# Designing an antibody Fv against a transporter-associated domain

The target is a transporter-associated domain-containing protein from unclassified Bacteroidota.

Target sequence: MFGDIEDEYDIEEETEIKLTDNSYIFSARLEVEYLNEKYKLSIPLNDEYETLAGFIIYQHQSIPVLNEKIHVSPYLFTILKGSGSRLDEVKIEIDE

Starting Fv, numbered sequentially along each chain: VH: EVQLQESGAELMKPGASVKISCKATGYTLIAYDMEWIKQRPGHSLEWIGEIIPFIGNTYYNEKVKGKVTFTADASSNTAYMQLSSLTSEDSAVYYCARKGVTPEYWGQGTTLTVSS VL: DIELTQSPATLSVTPGDSVSLSCRASQSVSKNLHWYQQKSHESPRLLIKYADNLQSGIPSRFSGSGSGTDFTLSINSVETEDFGVYFCQQTRSGMTTFGGGTKLDIK

Computed backbone of the complex, before any changes:
Amino acid sequence: MFGDIEDEYDIEEETEIKLTDNSYIFSARLEVEYLNEKYKLSIPLNDEYETLAGFIIYQHQSIPVLNEKIHVSPYLFTILKGSGSRLDEVKIEIDE
Amino acid sequence: EVQLQESGAELMKPGASVKISCKATGYTLIAYDMEWIKQRPGHSLEWIGEIIPFIGNTYYNEKVKGKVTFTADASSNTAYMQLSSLTSEDSAVYYCARKGVTPEYWGQGTTLTVSS
Amino acid sequence: DIELTQSPATLSVTPGDSVSLSCRASQSVSKNLHWYQQKSHESPRLLIKYADNLQSGIPSRFSGSGSGTDFTLSINSVETEDFGVYFCQQTRSGMTTFGGGTKLDIK
Repeated sequence: MFGDIEDEYDIEEETEIKLTDNSYIFSARLEVEYLNEKYKLSIPLNDEYETLAGFIIYQHQSIPVLNEKIHVSPYLFTILKGSGSRLDEVKIEIDE
Repeated sequence: EVQLQESGAELMKPGASVKISCKATGYTLIAYDMEWIKQRPGHSLEWIGEIIPFIGNTYYNEKVKGKVTFTADASSNTAYMQLSSLTSEDSAVYYCARKGVTPEYWGQGTTLTVSS
Repeated sequence: DIELTQSPATLSVTPGDSVSLSCRASQSVSKNLHWYQQKSHESPRLLIKYADNLQSGIPSRFSGSGSGTDFTLSINSVETEDFGVYFCQQTRSGMTTFGGGTKLDIK
């Protein structure tokens, strides 16, 4: 038993892939601030959300369906995996 | 430079199947989505669907469900569209287009003619 | 499905005229509306992305405007190379759709 570690998250299950300098596939559960810092992105931060899923739902004002595209310039977000109540994986593409 | 080269024109009989290829050069096929568009002579563009090659997801227009299948082969950097049970309504030009933020790169088109 | 209605179907003009082409969506697509030009026997070419963003390499006489359901492609001082068919496309939904096209002809 890890007396010091309370985090039993399976972090290696979270998809985090850089396809090109301008495209990524991420677990929607990853935090926006983390993604911005690691990949030098500028996805807007807001107290209303912490995760990529939260940001997308905030921008979209509903839960998007599979393959739906959400454009927040210069980013395009594509819903790759999810259910009717949850986003699981998102593709991010950068215009230019 | 990015280029999409489609296979050559096809002349087919009703009831047959055909497989149209779209070879990508200048980029890695699985890094971008691919959509397929149909255009009958004198008609507008009609979206057939798209494939997201990295995860293998496919999305089809309801009008073509059961007729069309998309595949992609990373080793040959080539996307494919198969049309089955051909009829004269399938006679058209078929385009592949790389779907990034917007579809900026189009194949030259494949003319399919279905006649008895 | 989001339907796109383009008008007029055909527009006959003299080079030097300024024109506006309309695209109307059956429901809001926000700014997820793009414009293409297709010349005879060629693949479509992207002109305007996201309603008003001019694609690199496209002449500045082309411009776009609109949001929601009503969109306009404008060509200031039509040139002879501009004749062809213009299509709008929405990408708001997972099922992308195209308008019926507007043919720009020489009068």

All structures and binding outcomes here are computed predictions, untested by experiment.

## The VH CDR3 and CDR2 loops

Does mutating VH glycine 100 to phenylalanine and VL arginine 92 to lysine reduce predicted affinity? No, it raises it, and this design becomes the current lead. VH Gly100 only grazes the target, whereas the phenylalanine lies against target Asn22, Glu93, Ile94 and Asp95. VL Lys92 gives up the arginine's salt bridge to target Glu68. The ring is the likelier source of the gain, though neither mutation is tested alone.

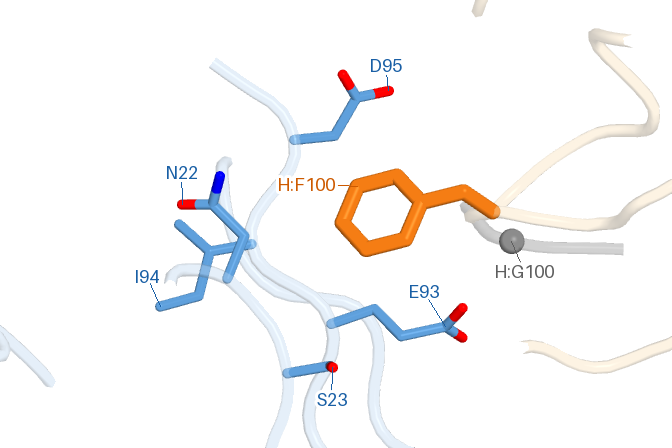
VH glycine 100 to phenylalanine, with the old residue gray, the new one orange, and target residues including Asn22, Glu93 and Ile94 blue. The close-ups each come from a single predicted structure, whose polar contacts are dashed; some don't hold up in repeat predictions, and the text doesn't count them.

How does VH phenylalanine 54 to isoleucine, with VH tyrosine 59 to proline, stack up against the current lead? Behind it in predicted binding. VH Phe54 spans target Ile17, Leu19 and Ile25, while isoleucine reaches only Leu19. The proline still touches target Asn67, but VH Glu50 loses its hydrogen bond to that residue and its salt bridge to target Lys69.

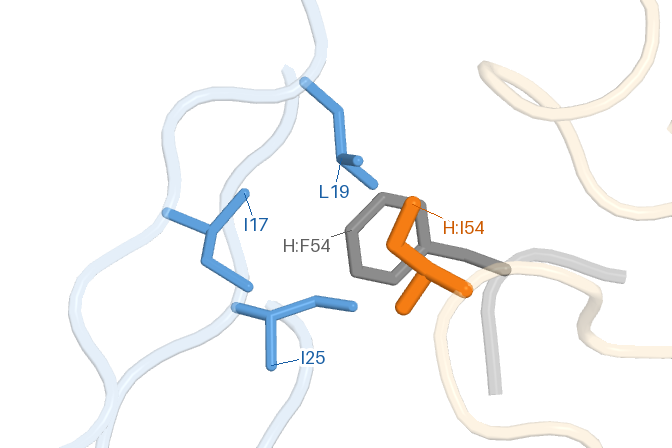
VH phenylalanine 54 to isoleucine, with target Ile17, Leu19 and Ile25.

Might VH valine 101 to leucine make a weaker binder? No, it is predicted to be much stronger, and becomes the current lead. Leucine keeps valine's contacts with target Leu76 and Asp95 and its backbone hydrogen bond to target Glu93, and now also rests against Glu93. VH Lys99 gains a salt bridge to that glutamate, although VH Phe100 loses touch with Asp95. The longer side chain probably fills the space better and settles the loop.

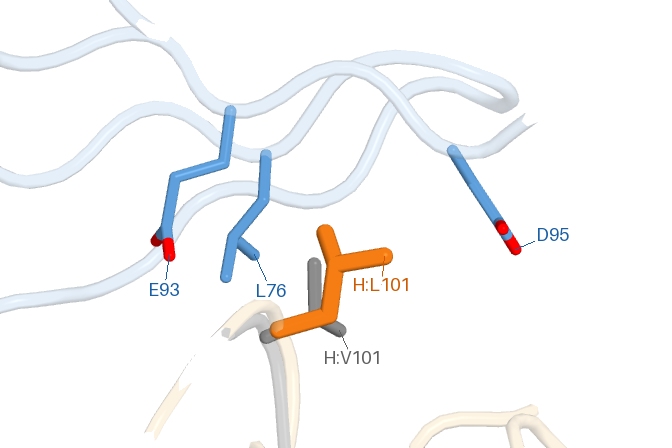
VH valine 101 to leucine, with target Leu76, Glu93 and Asp95.

Is VH phenylalanine 100 to threonine worth synthesizing for tighter binding? No, it is expected to bind far worse. Threonine makes only glancing contact where the ring met target Asn22, Glu93 and Ile94. The VH Lys99 salt bridge and VH Leu101 backbone hydrogen bond to Glu93 also disappear, suggesting that the ring holds its neighbors in place.

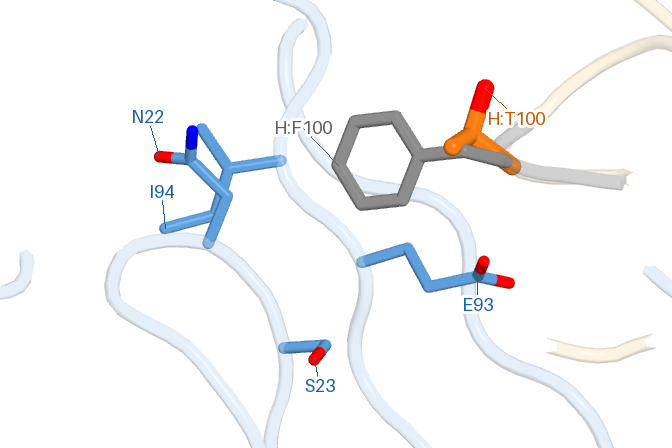
VH phenylalanine 100 to threonine, with target Asn22, Glu93 and Ile94.

## Around target Asn67 and His71

Would you expect VL asparagine 32 to histidine, with VL threonine 96 to serine, to help engage the target? No, the pair is predicted to hinder engagement severely. Histidine leans on target Lys69 and His71, where asparagine merely brushed His71, and VL position 96 makes no lasting contact either way. VL Lys92 gains bonds to target Glu68 and Lys69, but VH Lys99 loses its salt bridge to target Glu93 and faces the like charge of Lys69. The VL gains may come at VH's expense.

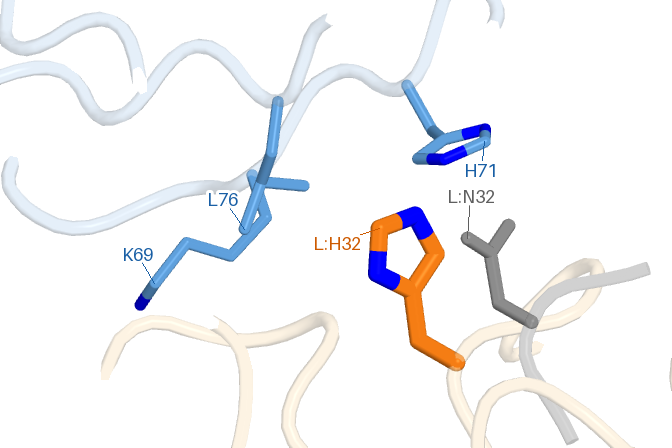
VL asparagine 32 to histidine, with target Lys69, His71 and Leu76.

Does VH tyrosine 59 to phenylalanine reduce predicted affinity? Yes, it does. The ring keeps its contact with target Asn67 and adds Leu66, so the contacts do not explain the loss. The missing hydroxyl may suit this partly polar surface.

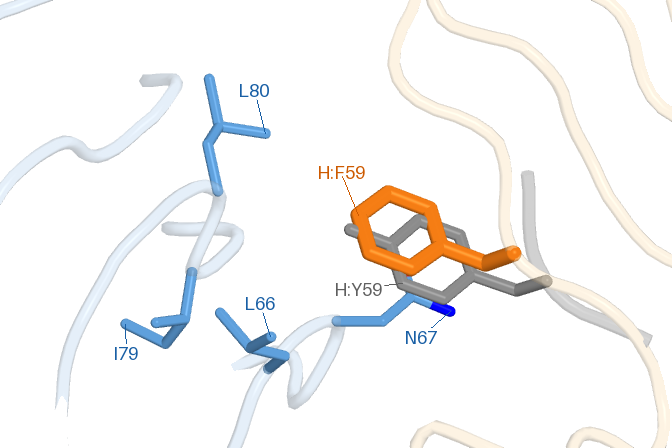
VH tyrosine 59 to phenylalanine, with target Leu66 and Asn67.

## The VH CDR2 surface

How does VH phenylalanine 54 to isoleucine, on its own, compare with the current lead? It falls behind in predicted binding. Contact again shrinks to target Leu19, leaving Ile17 and Ile25. This mutation therefore carries a cost even without the proline.

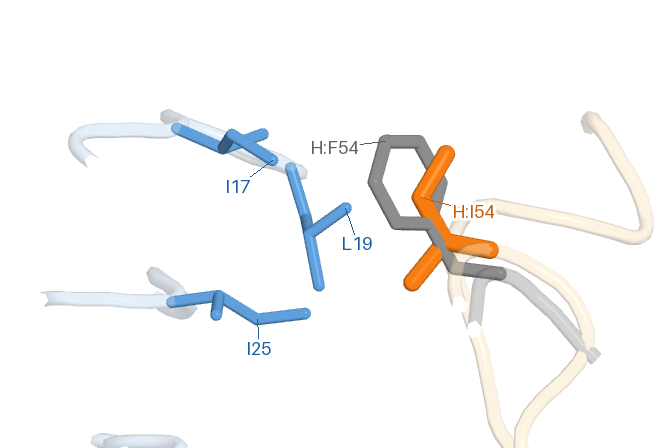
VH phenylalanine 54 to isoleucine, with target Ile17, Leu19 and Ile25.

Might VH phenylalanine 54 to leucine weaken binding? Yes, the prediction is a much weaker binder. Leucine retains target Ile17 and Leu19 but misses Ile25. A flat ring plausibly covers this hydrophobic patch better than a branched chain, though the contacts do not show why leucine fares worse than isoleucine.

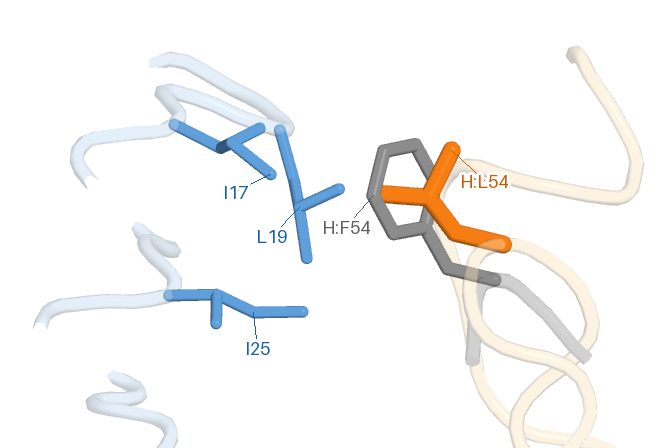
VH phenylalanine 54 to leucine, with target Ile17, Leu19 and Ile25.

Is VH phenylalanine 54 to isoleucine, paired with VL asparagine 32 to serine, worth making? No, predicted binding is worse. Isoleucine again meets only target Leu19, and serine skims target His71 just as asparagine does, offering no evident compensation.

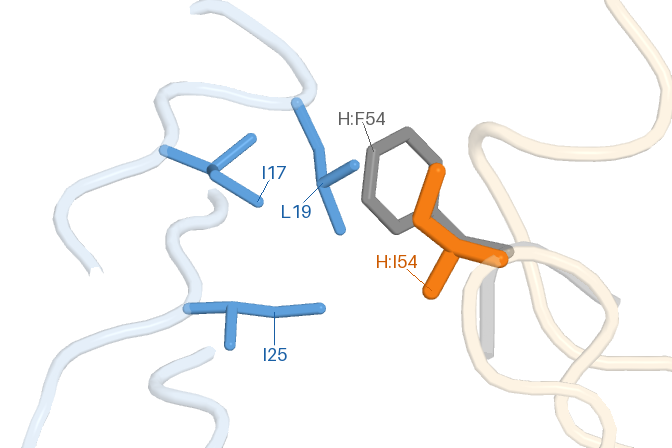
VH phenylalanine 54 to isoleucine, with target Ile17, Leu19 and Ile25.

Would you expect VH tyrosine 59 to leucine to help? No, it should hinder modelled engagement. Leucine still touches target Asn67, but hydrogen bonds vanish between VH Glu50 and Asn67 and between VH Asn57 and the backbone of target Leu80. Tyrosine may support these polar neighbors, although that would not account for the phenylalanine result.

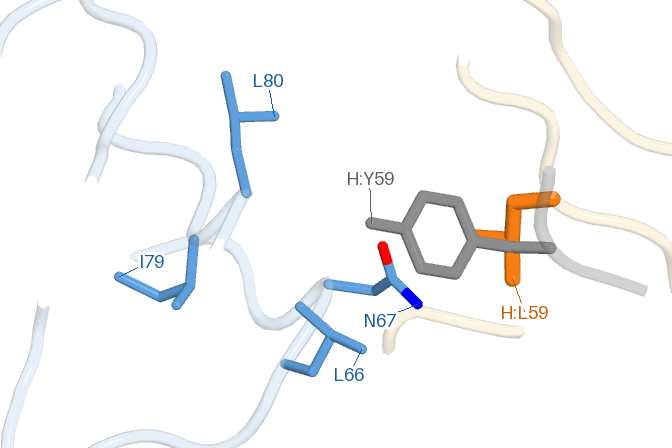
VH tyrosine 59 to leucine, with target Asn67 and Leu80.

## The VH loops and VL CDR1

Does VH phenylalanine 100 to proline, with VL asparagine 32 to aspartate, reduce predicted affinity? Yes, sharply. Proline keeps none of the ring's contacts, and aspartate stays at the fringe of target His71. As with threonine, VH Lys99 and Leu101 lose their bonds to target Glu93, which points to VH position 100 without clearing the aspartate.

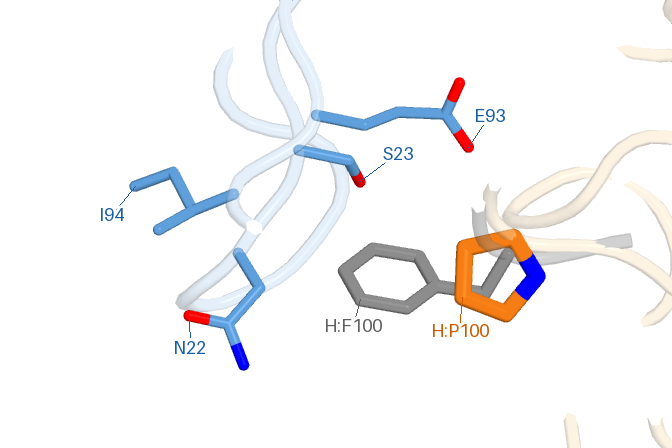
VH phenylalanine 100 to proline, with target Asn22, Glu93 and Ile94.

How does VH phenylalanine 54 to valine, with VL asparagine 32 to arginine, stack up? Far behind the current lead in predicted binding. Valine loses target Ile25. Arginine gains a hydrogen bond to target His71, but VL Tyr50 shifts from His71 to target Asp95. The bonds from VH Glu50 to target Asn67 and VH Lys99 to target Glu93 also break, perhaps outweighing the gain.

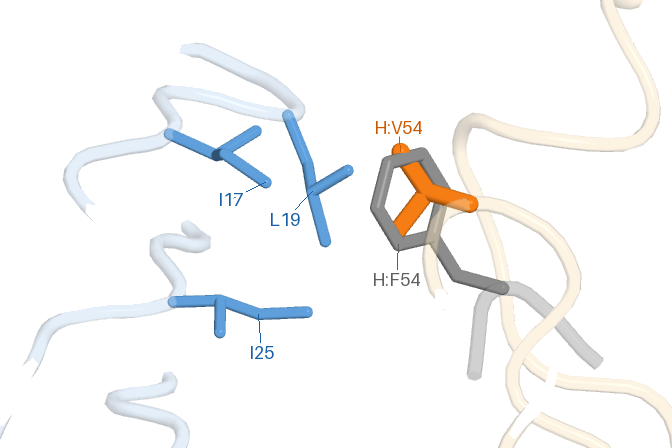
VH phenylalanine 54 to valine, with target Ile17, Leu19 and Ile25.

Might VH aspartate 33 to glutamate make a weaker binder? No, it is predicted to be about equivalent, so the current lead stays. Either acid forms a salt bridge with target Lys91 while sitting near the like-charged target Glu93. The extra length seems to leave that balance intact.

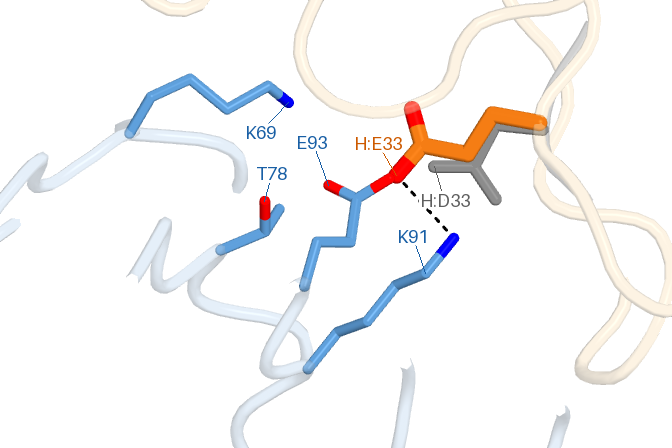
VH aspartate 33 to glutamate, with target Lys91 and Glu93.

Is VH leucine 101 to lysine worth synthesizing? No, it is expected to bind far worse. Leucine nestles among target Leu76, Glu93 and Asp95, but the lysine design cannot be placed reliably, so its contacts are unknown. Despite the nearby acids, a charge may be costly in a spot that suits hydrophobic side chains.

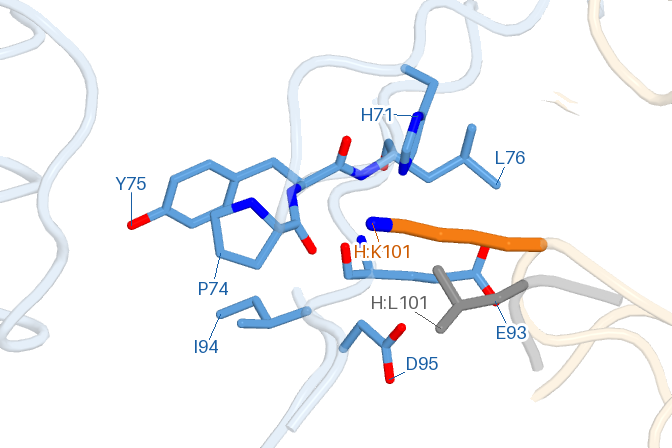
VH leucine 101 to lysine, laid onto the earlier design's pose, with target Leu76, Glu93 and Asp95.

Would you expect VH phenylalanine 54 to valine, with VH phenylalanine 100 to histidine, to help? No, predicted engagement is about unchanged, and neither mutation is kept. Valine touches only target Leu19. Histidine preserves the contacts with target Asn22 and Glu93 and hydrogen-bonds to the backbone of target Ile94. This polar ring may offset a loss at VH position 54, but the pairing cannot establish that.

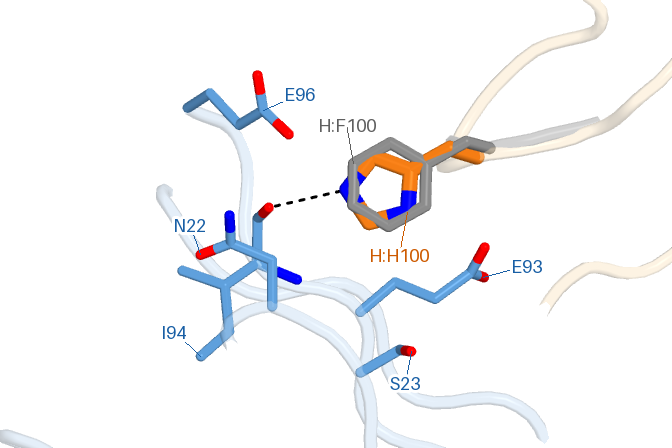
VH phenylalanine 100 to histidine, with target Asn22, Glu93 and Ile94.

## The surface from target Asn67 to Leu80

Does VL glycine 94 to valine reduce predicted affinity? No, it raises it, giving a new current lead. Glycine scarcely reaches target Asn67, while valine sits against target Glu68. It probably fills vacant space, and no other contact is lost.

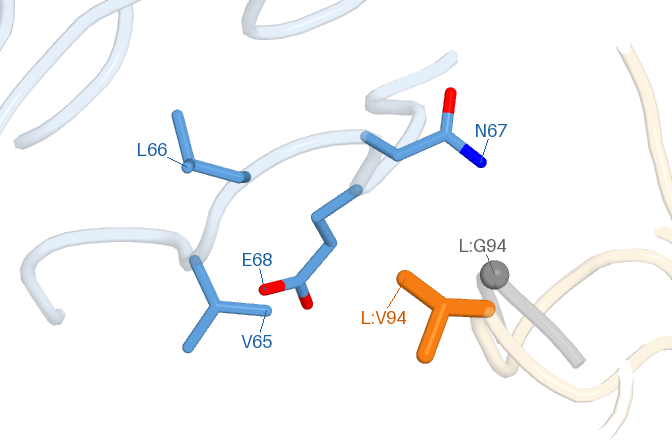
VL glycine 94 to valine, with target Asn67 and Glu68.

How does VH isoleucine 52 to phenylalanine, with VL asparagine 32 to leucine, compare with the current lead? It trails in predicted binding. Both original residues make only light contact, whereas the ring presses against target Leu19, Ile25, Leu80 and Lys91, and leucine against target His71. New bonds link VH Asp33 to target Lys69 and the VL Thr91 backbone to His71. However, VH Glu50 loses its hydrogen bond to target Asn67, VH Tyr59 leaves target Leu66, and VH Lys99 stops resting against Lys69. The added bulk may disturb the fit.

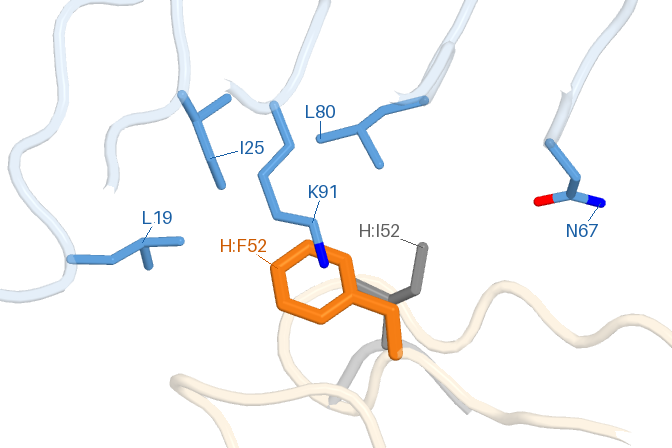
VH isoleucine 52 to phenylalanine, with target Leu19, Ile25, Leu80 and Lys91.

## What this target wants from a binder

The best design combines VH glycine 100 to phenylalanine, VH valine 101 to leucine, VL arginine 92 to lysine and VL glycine 94 to valine. It has a confidently modelled interface and is predicted to bind far better than the start.

Final sequence: VH: EVQLQESGAELMKPGASVKISCKATGYTLIAYDMEWIKQRPGHSLEWIGEIIPFIGNTYYNEKVKGKVTFTADASSNTAYMQLSSLTSEDSAVYYCARKFLTPEYWGQGTTLTVSS VL: DIELTQSPATLSVTPGDSVSLSCRASQSVSKNLHWYQQKSHESPRLLIKYADNLQSGIPSRFSGSGSGTDFTLSINSVETEDFGVYFCQQTKSVMTTFGGGTKLDIK

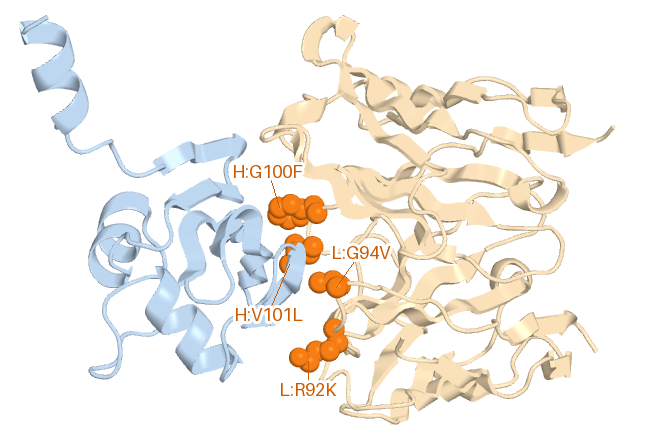
The final complex, with the target pale blue, the binder pale orange and side chains that differ from the start as orange spheres.

The predictions favor a VH CDR3 fitted closely around target Glu93, with Lys99 supplying a salt bridge, a flat aromatic ring at 100 and leucine at 101. They also favor VH Phe54 across target Ile17, Leu19 and Ile25, VH Tyr59 beside target Asn67, and a compact hydrophobic valine at VL 94. Either acid serves at VH 33, opposite target Lys91. The best model also retains salt bridges from VH Glu50 to target Lys69 and VL Lys49 to target Asp95.

The predictions disfavor threonine and probably proline at VH 100, lysine at VH 101, leucine or isoleucine at VH 54, and the tested replacements for VH Tyr59. Every design altering VL Asn32 fares worse, though each carries another mutation too. Added contacts tend to help when the existing bonds to target Asn67 and Glu93 survive.